# Reading a nanobody interface, mutant by mutant

The target, a DUF2470 domain-containing protein from Actinomycetes: MTGRPHRTAPDDAGHPSDADPGKPLDADAGQPFDADTVHAVCRHMNADHADDSLLICRTLGGCPDATRARATGLDADGMDFAVAVAGIEVPVRIPFARRISERAEIRQEVVRMYEQACDALGVPPRSAERNSRSRPGLK

The starting nanobody: EVQLVESGGGLVQAGGSLRLFCAASGFSVSDGMFAWLRQAPGKRREWVALINALDTTYYADSVKDRFTISRDNAKNTVSLQMNSLKPEDTAIYFCARLMWGDRALWGQGTQVTVSS

The two are predicted to dock like this:
Amino acid sequence: MTGRPHRTAPDDAGHPSDADPGKPLDADAGQPFDADTVHAVCRHMNADHADDSLLICRTLGGCPDATRARATGLDADGMDFAVAVAGIEVPVRIPFARRISERAEIRQEVVRMYEQACDALGVPPRSAERNSRSRPGLK
Amino acid sequence: EVQLVESGGGLVQAGGSLRLFCAASGFSVSDGMFAWLRQAPGKRREWVALINALDTTYYADSVKDRFTISRDNAKNTVSLQMNSLKPEDTAIYFCARLMWGDRALWGQGTQVTVSS
């Protein structure tokens, strides 16, 4: 698709708030998640799981000194974050263990990434903590 | 003693190349986040390149595709290859090990001057 707009009916008149003419359009062929799903997942991560995002980016994302991580997108192959370190914000991509196609698999992959981050730090994950009491703010 | 020492700066014509080196003493470069920053006369210090703990690299838009940051664990150095240099790249270049809380260990800097 040469020069055309976006993925949700992307030949389309798209919503003005969804337009991003300042970025090159990437072909998103085979992407299983529409923009509304991606936004909802990122919003949920940022509202309710920001500490998990930071832990994931500090470990799997290779940014041990990061102070913030904000989910900015995802596709079938991974999740994207904006990560703050030493006054610099950089994009960080965390690949999924495999290509996914279902919304339920997004949660499964986020849980896997969180558990892998905990393992890398030598701390028990919330679901496997000695008393099953993980971080109170995480649902 | 813990320090970073930059080298490789100098005078170069526009379109030329330089390679900067950052040598670490008293600690290993293998497990840290490192950046190159620069400060031109009358301007704020700005980051230009970063390498994270997994060797993923990031670049400021002004240097993307022209500069390459890399790590050499055997020599305990971080380097910056600068190609297609422009007069706007003239600055003192600093190597930094980034630490949480907006802290960094700095080198003394090396001057790069790009002439027309």

The site spans a helix end (Thr59 to Gly61), the following loop (Gly62 to Asp65), nearby Thr67, and strands from Val85 to Arg93 that turn at Ala86 and Gly87. All structures and binding outcomes here are computed predictions, with no assay behind them.

Numbering is sequential along each chain, rather than by an antibody scheme. Each mutant is made from and compared with the template, the best design so far.

## The binding loops CDR2 and CDR3

Problem: What happens when the binder's leucine 54, in CDR2, changes to glycine?

Solution: The mutation is predicted to diminish binding greatly. Leu54 rests against the target's Gly62, and without it no reliable pose emerges. Glycine may remove useful cover and loosen the loop.

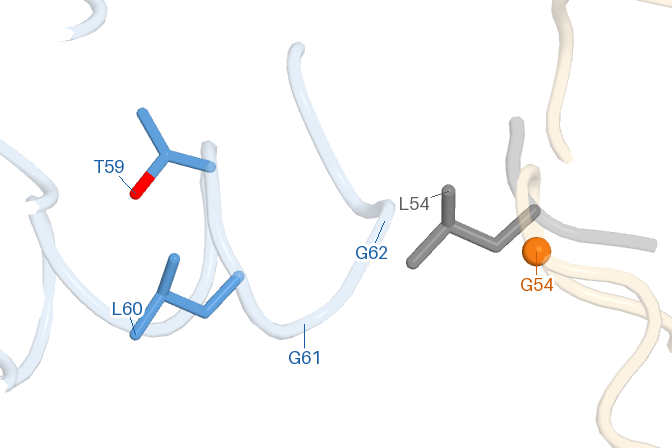
Leucine 54 to glycine near target Thr59 to Gly62, with the old side chain gray, the new orange and target residues blue. Only one of the repeated predictions is pictured each time, with dashes for its possible hydrogen bonds; the description keeps to bonds found in a majority of the models.

Problem: And methionine 99 to glycine, in CDR3?

Solution: This is predicted to boost binding, and the mutant becomes the template. Met99 only grazes target Asp65, while Gly99 lightly touches Val85 and Ala86 too. The binder shifts, trading some contacts for new ones: Trp47 moves from target Ile88 to Pro91, Leu50 meets Val90, and Tyr58 hydrogen-bonds to the Arg93 backbone. Shedding a little-used side chain may let the binder settle better.

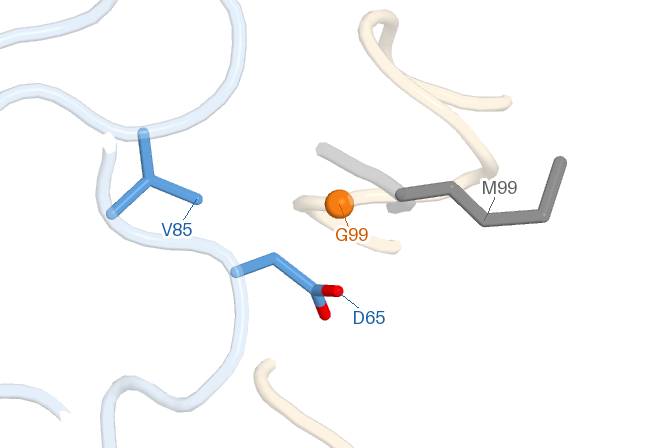
Methionine 99 to glycine, with target Asp65 and Val85.

Problem: How does leucine 98 to isoleucine, next door, fare?

Solution: Predicted binding diminishes sharply. Both residues lie against target Val85, but the pose moves and the binder's Arg97 loses its salt bridge to Asp65. Isoleucine branches closer to the backbone, so shape may matter as much as greasiness.

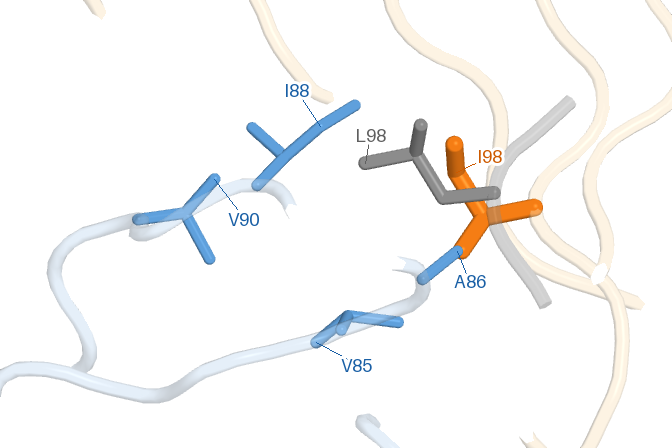
Leucine 98 to isoleucine, with target Val85, Ala86, Ile88 and Val90.

## The face against the target's strands

Problem: What follows from changing the binder's tyrosine 58 to tryptophan?

Solution: The change is predicted to diminish binding. The larger ring keeps target Pro91 and Val92 and adds Val90, but its hydrogen bond goes to the backbone of Pro91 instead of Arg93. As the pose shifts, the binder's Trp47 swaps Pro91 for Ile88, which Trp106 loses. Tyrosine seems to position this face better.

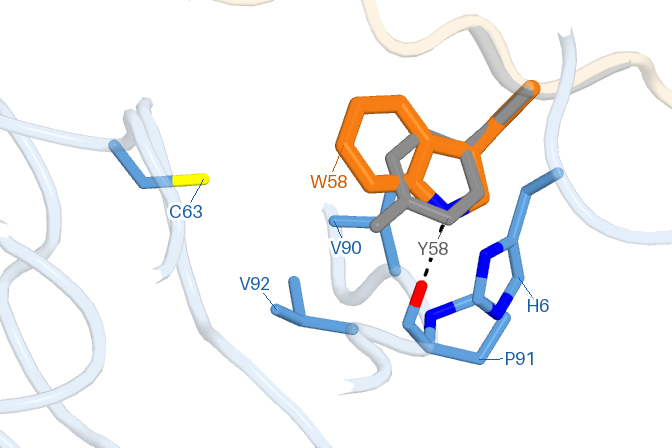
Tyrosine 58 to tryptophan near target Val90, Pro91 and Val92, with the old binder laid onto the new pose.

Problem: What about leucine 50 to tryptophan, in CDR2?

Solution: Predicted binding is essentially unchanged, so the template stays. Leu50 meets only target Val90, whereas Trp50 also reaches Cys63, Pro91 and Val92 and hydrogen-bonds to the Pro91 backbone. The binder's Met33 gains Pro64 and Asp65, but Ala53 leaves Pro64 and the Arg97 salt bridge breaks. Gains and losses may cancel.

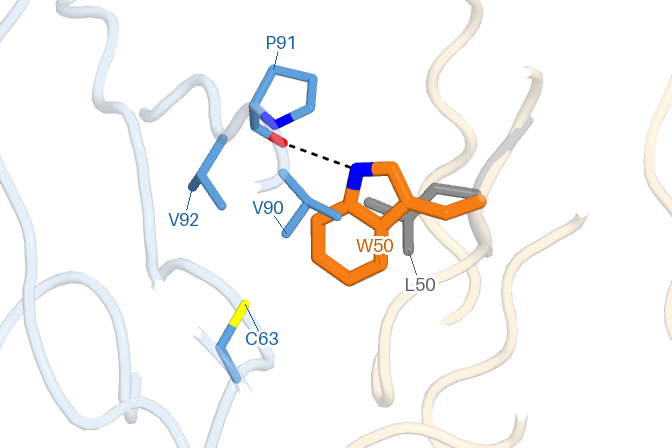
Leucine 50 to tryptophan near target Cys63 and Val90 to Val92, with the old binder laid onto the new pose.

Problem: What results from leucine 50 to phenylalanine together with threonine 56 to glutamine?

Solution: The pair is predicted to boost binding, and both mutations enter the template. Phe50 spans target Cys63 and Val90, while Gln56 brushes Leu60 and Gly61, where threonine made no lasting contact. In the shifted pose, the binder's Met33 gains Pro64 and Asp65, and Arg97 loses its salt bridge. This mutant alone cannot divide the credit.

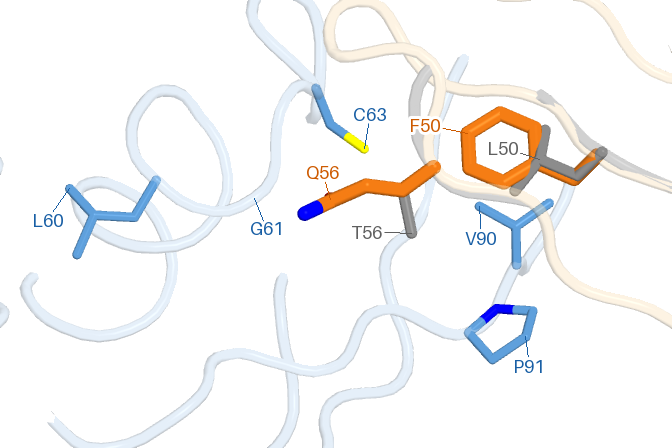
Leucine 50 to phenylalanine and threonine 56 to glutamine near target Leu60, Gly61, Cys63 and Val90, with the old binder laid onto the new pose.

## CDR3 and the neighbouring CDR2

Problem: How does the binder respond to leucine 98 to tyrosine?

Solution: Binding is predicted to diminish greatly. Leu98 sits against target Val85, but the tyrosine mutant has no dependable pose to inspect. A long, rigid ring may not fit there.

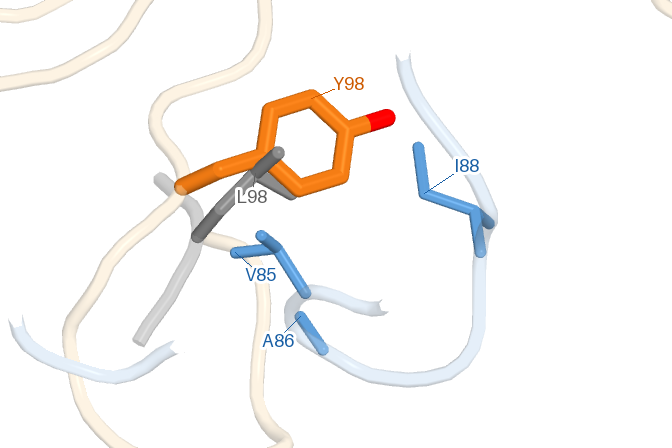
Leucine 98 to tyrosine, with target Val85, Ala86 and Ile88.

Problem: What does tryptophan 100 to proline do in CDR3?

Solution: It is predicted to boost binding and is carried forward. Trp100 touches target Asp65 in the starting design but has no steady partner in this template. Pro100 only skims Asp65, yet the binder's Gly101 backbone now hydrogen-bonds to that aspartate, and Leu98 regains Ala86. Proline restricts the backbone and plausibly holds the loop in a useful shape.

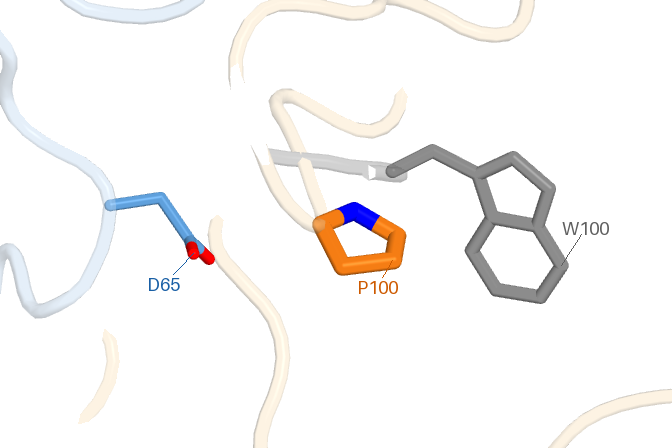
Tryptophan 100 to proline, with target Asp65.

Problem: What if phenylalanine 50 goes back to leucine, with Gln56 kept?

Solution: The reversal is predicted to diminish binding steeply. Leu50 keeps target Val90 but misses Cys63. The binder's Met33 also loses Pro64 and Asp65, and Trp47 loses Val90. This isolates phenylalanine's value in the present template, where it seems to support its neighbours' packing.

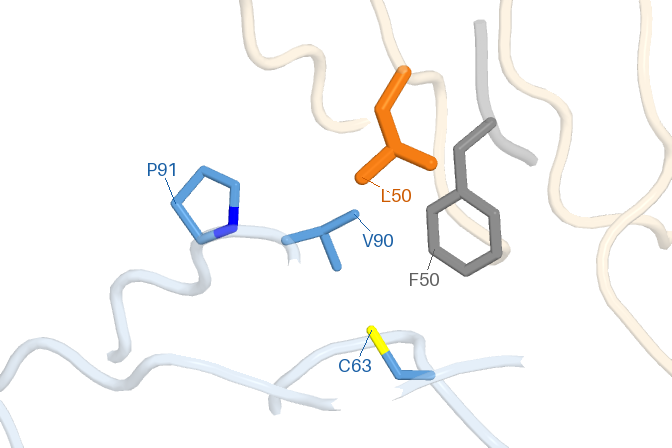
Phenylalanine 50 to leucine, with target Cys63, Val90 and Pro91.

Problem: How do leucine 54 to isoleucine and leucine 98 to serine fare together?

Solution: They are predicted to diminish binding. Ile54 still covers target Gly62. Ser98 abandons the nonpolar Val85 and Ala86 and hydrogen-bonds to Asp65, while the binder's Gly101 loses that partner and Trp106 loses Ile88. New hydrogen bonds from the binder's Trp47 and Asp102 apparently fail to compensate, though neither mutation can be blamed alone.

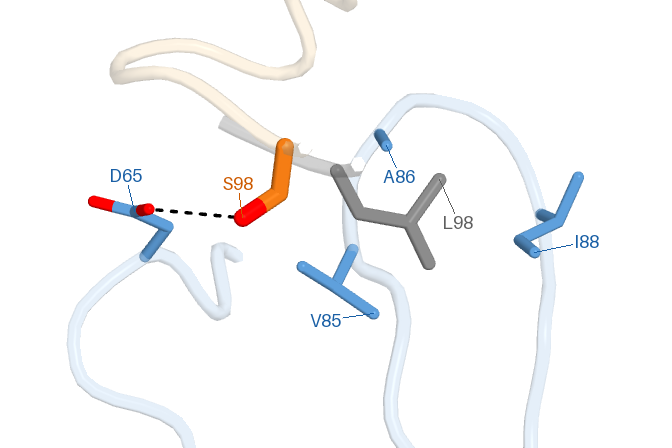
Leucine 98 to serine, with target Asp65, Val85, Ala86 and Ile88.

Problem: What is the effect of proline 100 to arginine?

Solution: Predicted binding diminishes. Despite its positive charge, Arg100 merely grazes target Asp65, as proline does, and the binder's Gly101 loses its hydrogen bond. Loop shape appears to count for more than charge here.

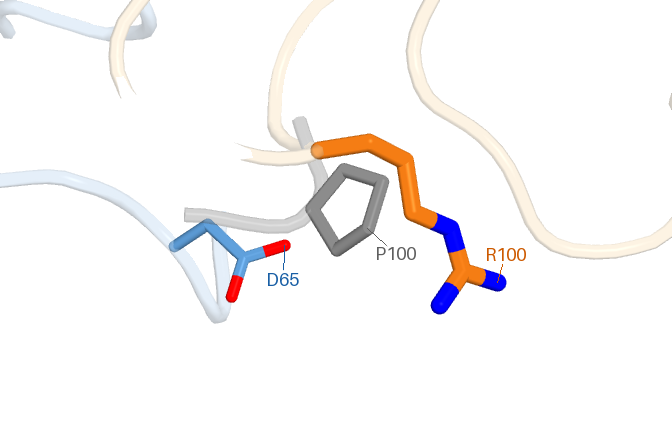
Proline 100 to arginine, with target Asp65.

Problem: What comes of phenylalanine 50 to proline plus leucine 54 to valine?

Solution: Together they are predicted to diminish binding severely. Pro50 meets target Pro91 instead of Cys63 and Val90, and the shorter Val54 hardly reaches Gly62. The binder's Met33 loses Pro64 and Asp65, and Leu98 loses Ala86. Both smaller side chains probably leave gaps, but their shares cannot be separated.

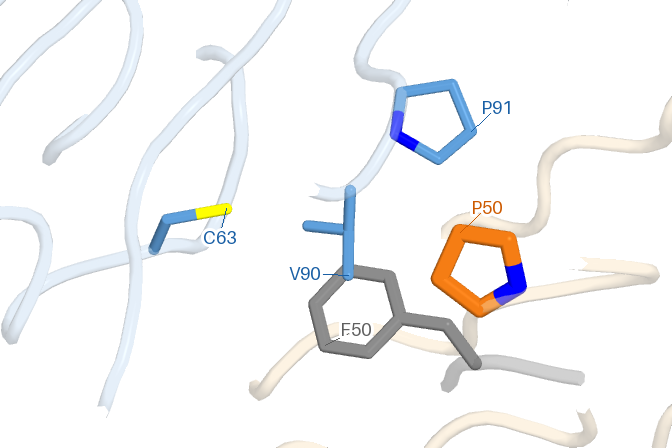
Phenylalanine 50 to proline, with target Cys63, Val90 and Pro91.

## CDR3 along the edge of the site

Problem: What happens with aspartate 102 to isoleucine and alanine 104 to threonine?

Solution: This mutant is predicted to diminish binding. Ile102 keeps aspartate's faint contacts with target Thr67 and Ala86 but drops Gly87. Thr104, like alanine, just brushes Ala86, and the binder's Trp47 gains a hydrogen bond to the Glu89 backbone. These small differences do not explain the result.

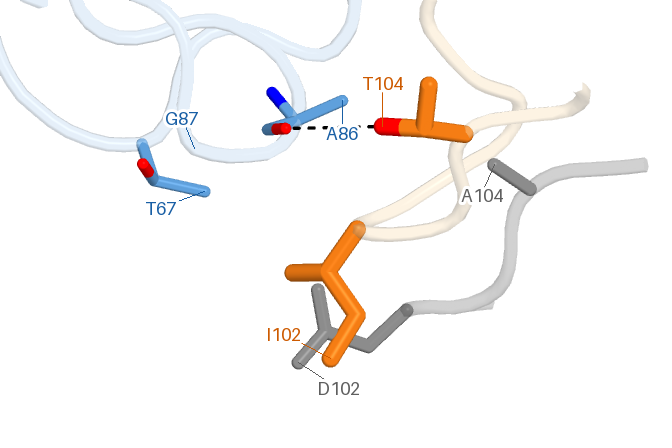
Aspartate 102 to isoleucine and alanine 104 to threonine, with target Thr67, Ala86 and Gly87.

Problem: And alanine 104 to histidine by itself?

Solution: The prediction is greatly diminished binding. His104 turns a light touch on target Ala86 into packing and a hydrogen bond to its backbone. The binder's Pro100 now presses on Asp65, however, and Gly101 loses its bond there. The extra bulk may distort the loop.

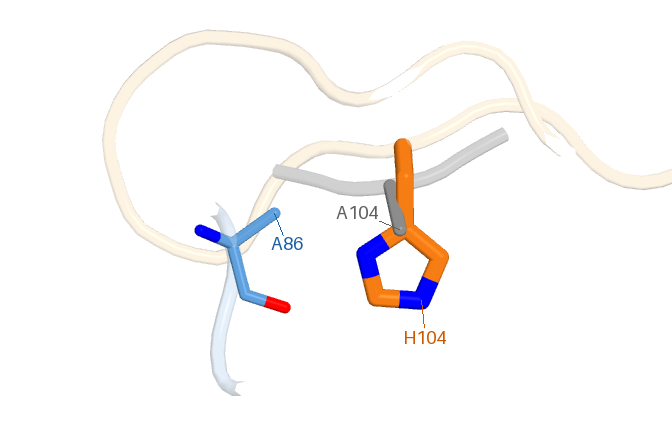
Alanine 104 to histidine, with target Ala86.

Problem: How does proline 100 to threonine compare?

Solution: It is predicted to diminish binding. Threonine touches target Asp65 as faintly as proline does, but the pose shifts and the binder's Met33 and Gly101 both lose Asp65. As with arginine, the likely cost is the loss of proline's backbone restraint.

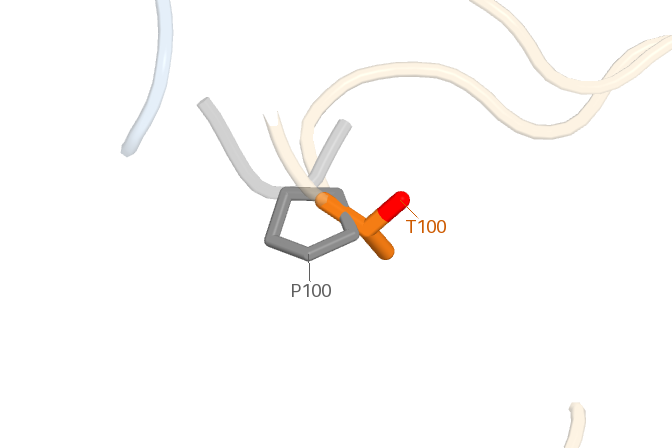
Proline 100 to threonine, with the old binder laid onto the new pose and no target residue close enough to draw.

## The assembled interface

The best design carries leucine 50 to phenylalanine, threonine 56 to glutamine, methionine 99 to glycine and tryptophan 100 to proline. It is predicted to bind far better than the start, with a confidently modelled interface.

Its sequence: EVQLVESGGGLVQAGGSLRLFCAASGFSVSDGMFAWLRQAPGKRREWVAFINALDQTYYADSVKDRFTISRDNAKNTVSLQMNSLKPEDTAIYFCARLGPGDRALWGQGTQVTVSS

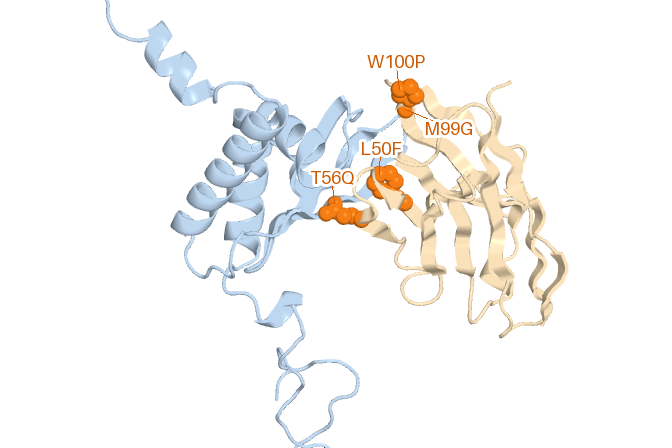
The final complex, with the target pale blue, the binder pale orange and the side chains that differ from the start as orange spheres.

The predictions favor nonpolar cover over the target's strands. The binder's Phe50 bridges Cys63 and Val90, where leucine falls short and tryptophan offers no gain over leucine. Tyr58, preferred to tryptophan, lies along Pro91 to Arg93 and hydrogen-bonds to the backbone. Leu98 suits Val85 and Ala86 better than isoleucine or tyrosine. The binder's Met33, Leu37, Trp47 and Trp106 complete the packing.

At target Gly61 and Gly62, the modelled interface uses backbone hydrogen bonds from the binder's Asn52 and Ala53, with Leu54 as cover. Near target Asp65, the predictions favor Gly99 and Pro100, which appear to position the binder's Gly101 backbone for its hydrogen bond. They disfavor stripping the side chain from position 54, adding bulk at 104, or replacing Pro100, even with a charge complementary to the target's.